The target was an HTH MarR-type domain-containing protein from Bacteroidales, and the binder was a nanobody, numbered here sequentially along its chain. All structures and binding outcomes described below came from computation, not measurement.

Target sequence: MDNHCIHKVHAIFRAVIEFERALEDTFNMNINELMLLCMLANTESLLAGEIACEMGLTRSNASKVIAALERKGYLKRQTCKHDSRCQRCSITENGRKQMEHINCKSFPTPPDLAAIIAQE

Starting nanobody: QVQLVESGGGLVQAGGSLRLSCAASGSLSHVVLMGWYRQAPGKQRELVAAIRQFWGPIYADSVKGRFTISRDNAKNTVYLQMNSLKPGDTAVYYCNLRQFRSDEKYAYWGQGTQVTVSS

Structure prediction before any mutation:
């Protein structure tokens, strides 16, 4: 990776930081919380271990994201029938409404991110 | 618990095409990945292509642009379209499925289907 590649990577990093600040200001959610809410909207349920794996998070960090969405009323969890350590997470009605709100809201994407997302 | 049945292998001339199928049956909740690995004689098993639940497909560099993975959710079947085949693609191709049950990740493998590309 040459010096031009590092400058591009850092520009993307700054753009993601700007996006997350705007997301927090508008919806009171960080990017991991939004990603989990989106995942839950597209499946019946997810296991806590599955969430950590799919999002590339530690179990501890995944637990924090799950708890944050639960506290906000967007996620409900249920212990699995045969394993008290197994947790099934699913989206609530309020979580679905929040996803609809986010999808319909014209939310400005930082220009550097928009260019990358529009690539092929 | 989960069973995988591959089909579509065989003998083909270099430059030809084959389409592999892998049908999954059994307990199919919380599947995070379905895909194809291959193993040539004397070599380690290597990833060829996979479909992930929430992310785009993955391809090995050696097959990019020539192979296409796809999935039919209604049939729980994953397909590998293999075009522009080369003798180096000769291998046993294995279907792979990964799922979570409780907090544990499980991997399942098919019996394999032979693909032979003659020069």
């Amino acid at each position: 990776m040459d010096n031009h590649c590092i400058h591009k990577v850092h520009a993307i990093f700054r753009a993601v930081i700007e996006f997350e600040r705007a997301l927090e200001d508008t919806f009171n959610m960080n990017i991991n919380e939004l990603m989990l809410l989106c995942m839950l909207a597209n499946t019946e349920s997810l296991l806590a271990g599955e969430i950590a794996c799919e999002m590339g998070l530690t179990r501890s960090n995944a637990s924090k994201v799950i708890a944050a969405l639960e506290r906000k009323g967007y996620l409900k969890r249920q212990t699995c029938k045969h394993d008290s350590r197994c947790q099934r997470c699913s989206i609530t009605e309020n979580g679905r409404k929040q996803m609809e709100h986010i999808n319909c809201k014209s939310f400005p994407t930082p220009p550097d991110l928009a260019a990358i997302i529009a690539q092929e | 618990q989960v069973q995988l049945v591959e089909s579509g292998g065989g003998l083909v001339q270099a430059g030809g095409s084959l389409r592999l199928s892998c049908a999954a049956s059994g307990s199919l909740s919380h599947v995070v990945l379905m895909g194809w690995y291959r193993q040539a004689p004397g070599k380690q098993r290597e990833l060829v292509a996979a479909i992930r639940q929430f992310w785009g497909p993955i391809y090995a560099d050696s097959v990019k642009g020539r192979f296409t993975i796809s999935r039919d959710n209604a049939k729980n079947t994953v397909y590998l379209q293999m075009n522009s085949l080369k003798p180096g693609d000769t291998a046993v191709y294995y279907c792979n499925l990964r799922q979570f049950r409780s907090d544990e990740k499980y991997a399942y493998w098919g019996q394999g289907t032979q693909v032979t590309v003659s020069s």

In CDR1 of the starting binder, His30 lay against target Leu46 and Leu47 and hydrogen-bonded to Glu50, while Val32 touched target Glu50 and Glu54. In CDR2, Phe54 rested on target Met39, Leu46 and Glu54, and Trp55 met target Met35 and hydrogen-bonded to Glu54. In CDR3, Phe100 covered target Gly49, Glu50 and Cys53, Ser102 hydrogen-bonded to target Asp83, and Asp103 formed a salt bridge with target Arg59.

## Design 1

H30Q, V32D, F100L and S102N together sharply decreased predicted affinity relative to the start. No reliable pose emerged. Asp32 may have been repelled by target Glu50 and Glu54, and Leu100 lacked the ring that had covered the target helix, but neither effect was isolated.

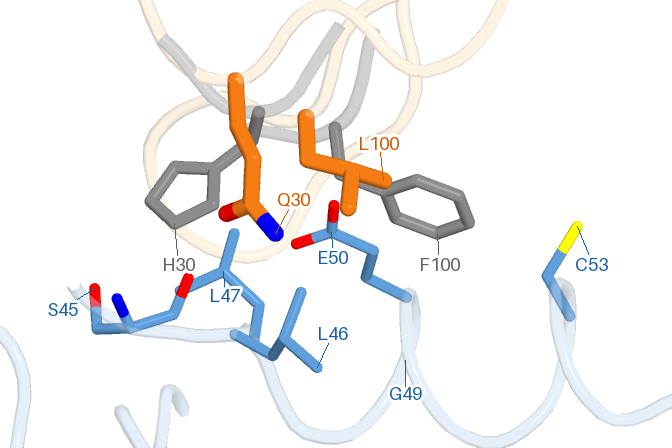
H30Q and F100L overlaid on the starting pose near target Leu46, Leu47, Glu50 and Cys53, with old side chains gray, new ones orange and target residues blue. Here and below, any dashes link polar atoms that lie close in one sampled model; a bond that most other predictions lack is treated as absent in the text.

## Design 2

With Q53S, F54Y, R101S and S102R, the design ranked far below the start and could not be placed with confidence. Binder Gln53 and Arg101 had only grazed the target, so the likelier causes were a new hydroxyl near target Met39 and Leu46, or bulky arginine at position 102.

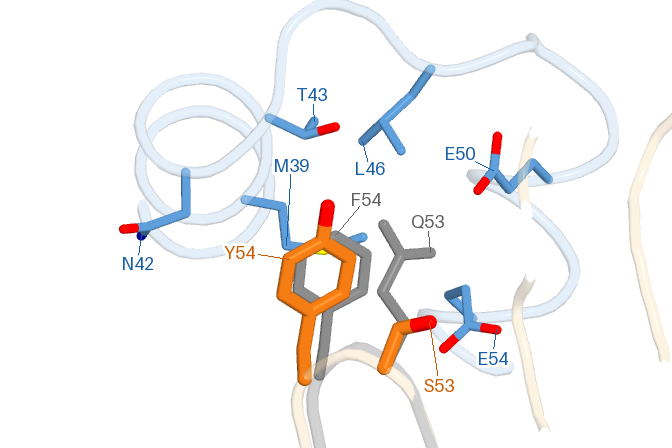
F54Y and Q53S overlaid on the starting pose near target Met39, Thr43, Leu46 and Glu54.

## Design 3

Combining V32I, W55Y, R101T and S102D caused a large decrease in predicted affinity, leaving the start as the current lead. The pose was uncertain. Tyrosine lacks the indole NH that binder Trp55 could offer target Glu54, and Asp102 put negative charge near target Asp83, though either explanation was conjecture.

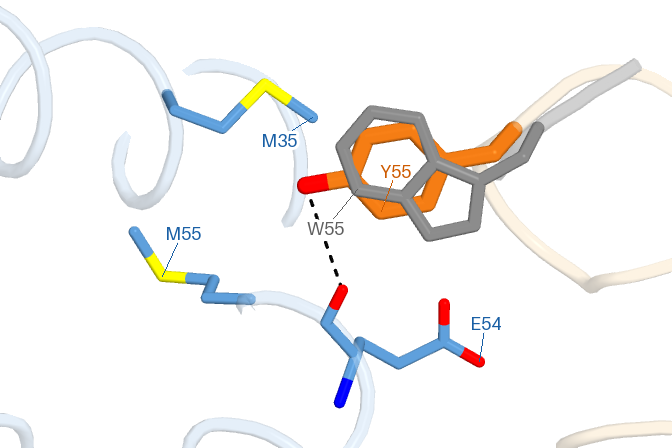
W55Y beside target Met35, Glu54 and Met55.

## Design 4

V32I and K105E increased predicted affinity, and this design became the current lead. Binder Ile32 met target Glu50 and Glu54 as valine had, with an extra methylene, and Glu105 only brushed target Cys53, like lysine before it. Binder Asp103 gained a backbone hydrogen bond to target Arg59, suggesting a better-seated CDR3, although neither substitution could be credited alone.

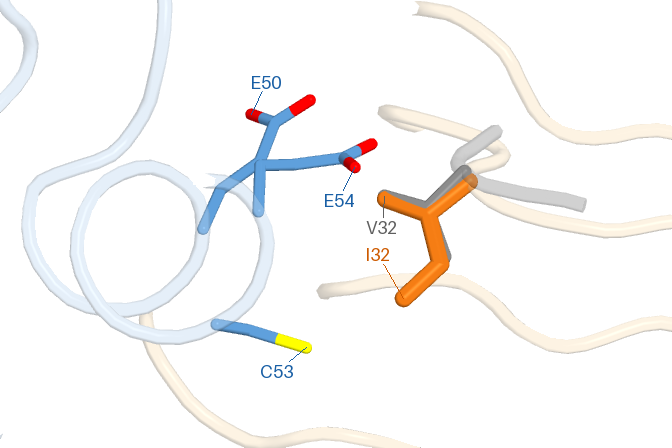
V32I beside target Glu50, Cys53 and Glu54.

## Design 5

Adding H30R and S102D ranked the binder far below the current lead, with no dependable pose. His30 had hydrogen-bonded to target Glu50 and Arg88, whereas Ser102 by now made only glancing contact. Each new side chain had a like-charged target residue nearby, Arg88 or Asp83, which may have mattered in this background.

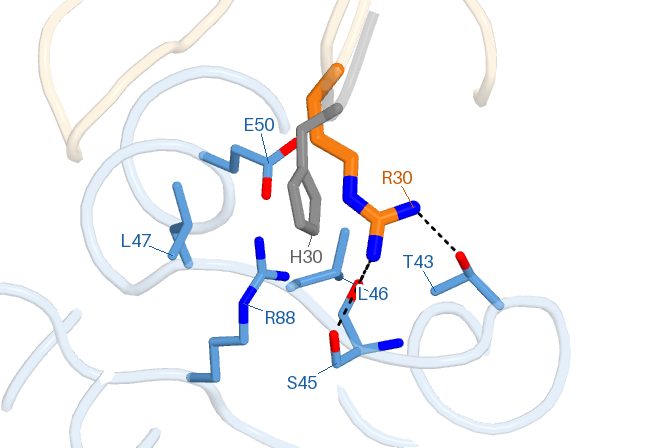
H30R near target Leu46, Leu47, Glu50 and Arg88.

## Design 6

Predicted affinity fell steeply with I32Y and W55R, and the binding mode was unresolved. Tyrosine may have been too large for the binder's position 32 against target Glu50 and Glu54. Arginine at 55 also removed the aromatic face that had met target Met35.

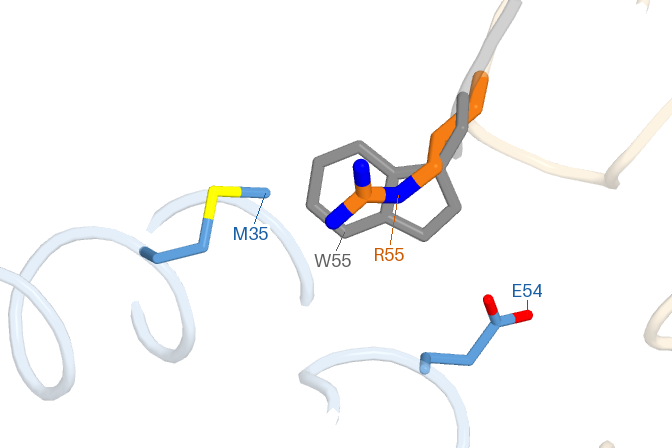
W55R overlaid on the current lead's pose beside target Met35 and Glu54.

## Design 7

The CDR3 pair S102T and D103S ranked much lower than the current lead and gave no trustworthy pose. Binder Asp103 had paired with target Arg59, hydrogen-bonded to the Gly49 backbone and touched Cys86. Serine could not keep the salt bridge, but the branched threonine next door might equally have disturbed the loop.

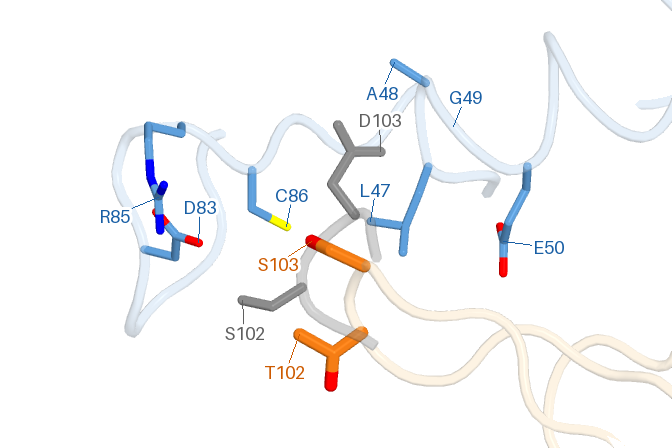
D103S and S102T near target Leu47, Gly49, Asp83 and Cys86.

## Design 8

H30R, Q53R, W55Y and S102D raised predicted affinity, and all were carried forward in the current lead. Where binder Gln53 had scarcely reached the target, Arg53 formed salt bridges with Glu50 and Glu54. Binder Arg30 also paired with target Glu50 and hydrogen-bonded to Ser45. Tyr55 kept the contact with target Met35 but lost the hydrogen bonds to Glu54, and Asp102 stayed peripheral.

H30R and S102D had fared badly in design 5, so the CDR2 substitutions made the difference in this background, plausibly through Arg53 complementing the acidic helix.

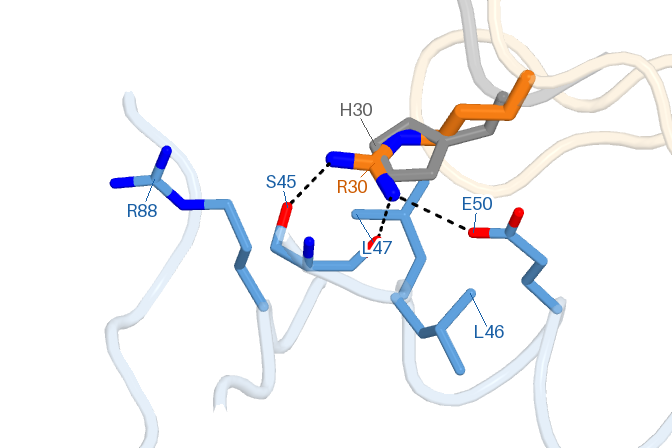
H30R near target Ser45, Leu47, Glu50 and Arg88.

## Design 9

R53W with D102W produced a steep decrease in predicted affinity. No pose was convincing. Tryptophan could not reproduce binder Arg53's salt bridges to target Glu50 and Glu54, and the second indole added bulk where Asp102 had merely skimmed target Leu47.

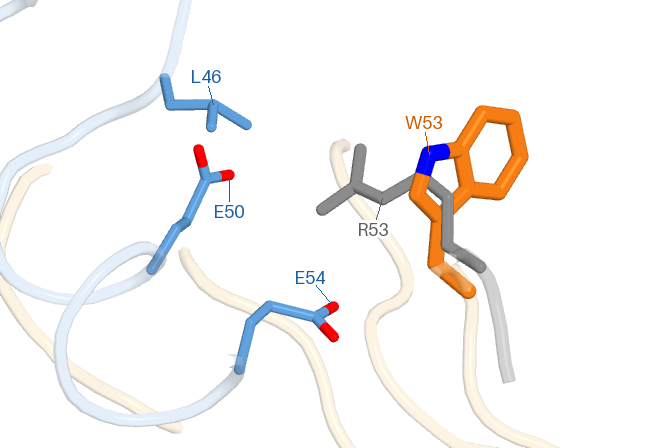
R53W beside target Leu46, Glu50 and Glu54.

## Design 10

A design carrying R30K, I32N, F54W and Y55M ranked far lower than the current lead. Binder Trp54 extended to target Met35, and Met55 added a backbone hydrogen bond to target Glu54. However, Lys30 lost arginine's contacts, Asn32 made no stable contact, and the unchanged Arg53 lost its salt bridges. The added CDR2 packing apparently could not offset these losses.

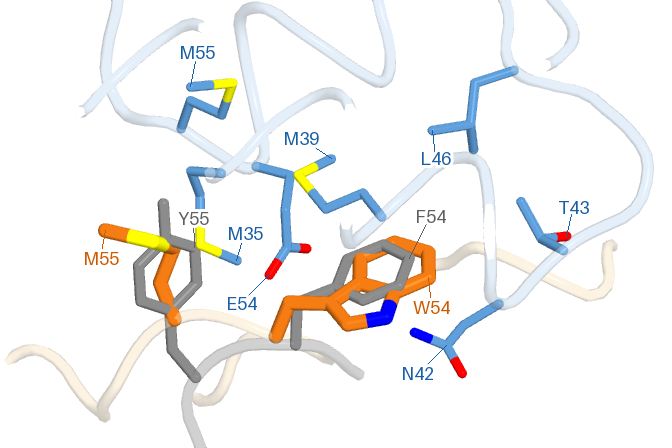
F54W and Y55M near target Met35, Met39, Leu46 and Glu54.

## Design 11

R98I and D103I left predicted affinity essentially unchanged, and the current lead was kept. Binder position 98 had no lasting target contact with either residue. Ile103 gave up the salt bridge to target Arg59 and the hydrogen bond to Gly49, but retained the backbone hydrogen bond to Arg59 and lay against Arg85 and Cys86. Nonpolar contact may thus have replaced the charge pair.

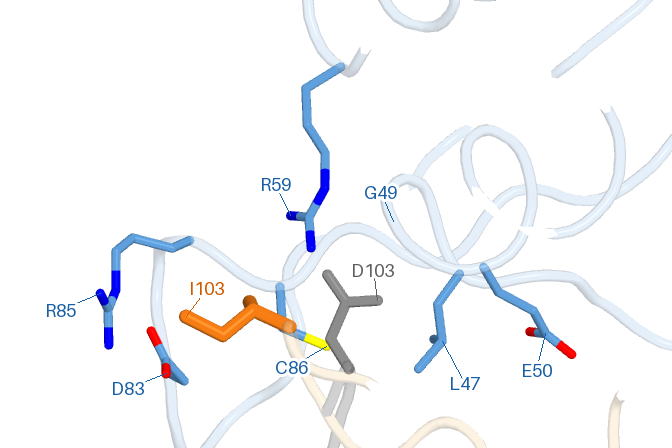
D103I near target Arg59, Arg85 and Cys86.

## Design 12

After F54I and E105W, the binder ranked far lower and had no well-defined pose. Phe54 had spanned target Met39, Thr43, Leu46 and Glu54, a surface that branched isoleucine may fit less well. Glu105 had hardly touched the target, but a large tryptophan there could also have displaced CDR3.

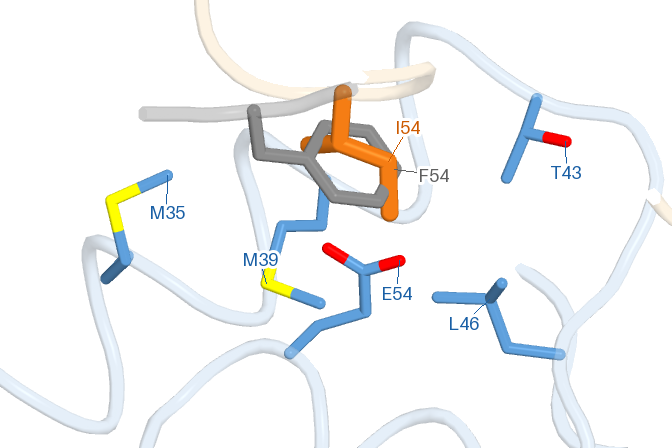
F54I near target Met39, Thr43, Leu46 and Glu54.

## Design 13

Reverting CDR1 with R30H and I32V gave about the same rank, so the current lead stood. Binder His30 lost the hydrogen bonds to target Ser45 and exchanged the Glu50 salt bridge for a hydrogen bond, while still touching Leu47. Val32 contacted target Glu50 as well as Glu54. The original pair therefore seemed adequate alongside the other retained substitutions.

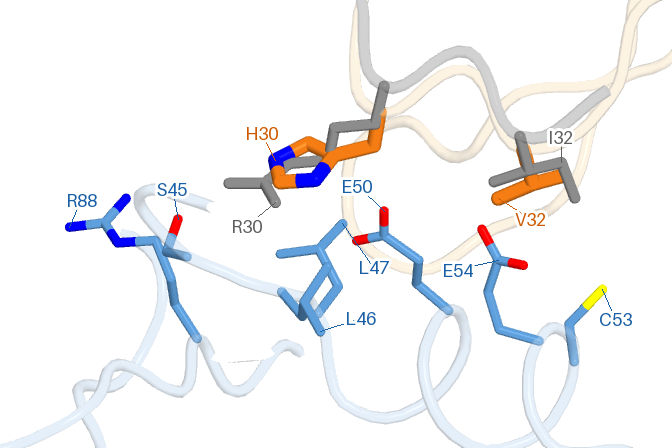
R30H and I32V near target Ser45, Leu47, Glu50 and Glu54.

## Design 14

R53Q, D102I, D103T and E105R greatly decreased predicted affinity, and the complex could not be modelled reliably. The substitutions removed the charges through which binder Arg53 had engaged target Glu50 and Glu54, and Asp103 had engaged target Arg59. Given design 11, the loss at position 53 was the stronger suspect.

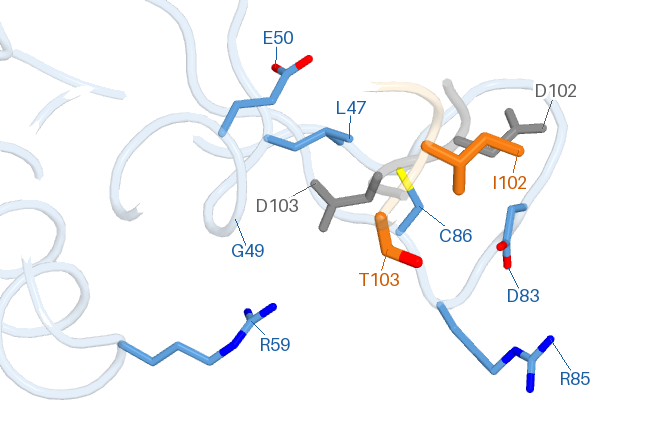
D103T and D102I near target Leu47, Gly49, Arg59 and Cys86.

## Design 15

The combination of F54I, Y55L, D102R and E105D ranked far beneath the current lead. Binder Ile54 kept phenylalanine's partners, Leu55 reached more of the target's methionines, and Arg102 gained a salt bridge to target Asp83. Meanwhile, Asp105 made no stable contact, Arg53 lost its pairing with target Glu54, and Arg30 lost a hydrogen bond to Ser45 and its Leu47 contact. Weaker anchoring by these arginines may have outweighed the gains.

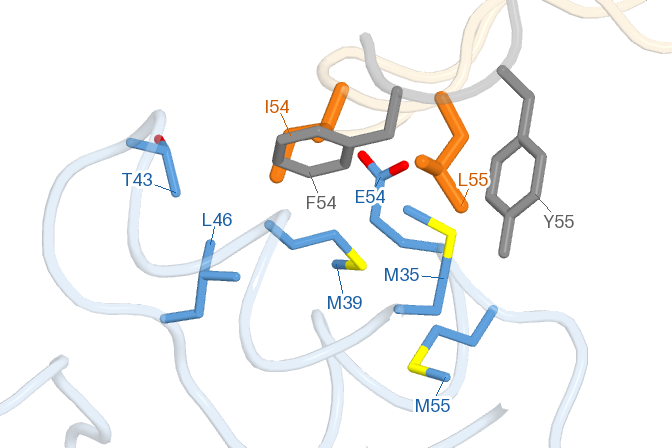
F54I and Y55L near target Met35, Met39, Glu54 and Met55.

## Design 16

Predicted affinity dropped sharply with F54Q and D102N. Binder Gln54 hydrogen-bonded to target Glu54 but no longer touched Thr43 or Leu46. Asn102 remained marginal, and Asp103 lost contact with target Cys86. A polar amide was probably a poor replacement for a ring on this largely nonpolar patch.

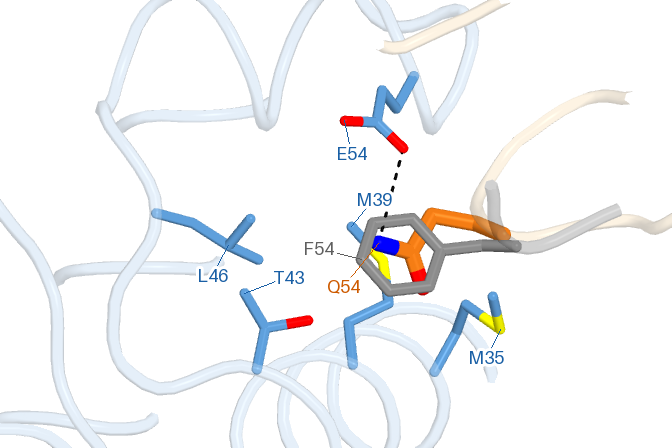
F54Q near target Met39, Thr43, Leu46 and Glu54.

## Design 17

I32T, F100W, D102S and E105D ranked lower than the current lead. Binder Thr32 still met target Glu54, Trp100 extended to Leu47, Ser102 stayed peripheral and Asp105 touched Cys53. However, binder Asp103 lost its Arg59 salt bridge, Gly49 hydrogen bond and Leu47 contact. The larger ring may have shifted CDR3, without the nonpolar compensation that Ile103 had seemed to offer.

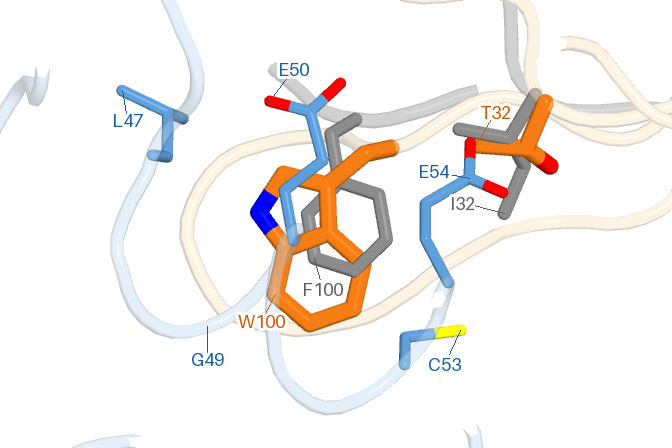
F100W and I32T near target Leu47, Gly49, Cys53 and Glu54.

## The resulting binder and the target's preferences

Design 8 was the best overall, carrying H30R, V32I, Q53R, W55Y, S102D and K105E. It ranked far higher than the start, and its interface was predicted with moderate confidence.

Final sequence: QVQLVESGGGLVQAGGSLRLSCAASGSLSRVILMGWYRQAPGKQRELVAAIRRFYGPIYADSVKGRFTISRDNAKNTVYLQMNSLKPGDTAVYYCNLRQFRDDEEYAYWGQGTQVTVSS

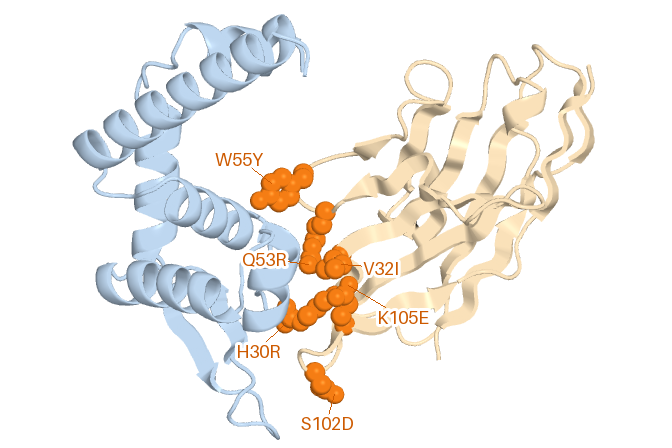
The final complex, with the target pale blue, the binder pale orange and side chains differing from the start as orange spheres.

The predictions favored a binder that complemented target Glu50 and Glu54 with Arg53, and covered target Met39, Thr43 and Leu46 with Phe54. Every design replacing Arg53 or Phe54 ranked far lower, although always with other substitutions present. The leads also kept an aromatic residue at binder position 55 against target Met35, and Phe100 over target Gly49 to Cys53.

Binder position 30 accepted arginine or histidine beside target Glu50, and position 32 suited valine or isoleucine. At position 103, aspartate or isoleucine served, both keeping a backbone hydrogen bond to target Arg59. The predictions argued against polar or bulky residues at 32, small polar residues at 103, and extra contacts gained at the expense of Arg53's hold on the acidic helix.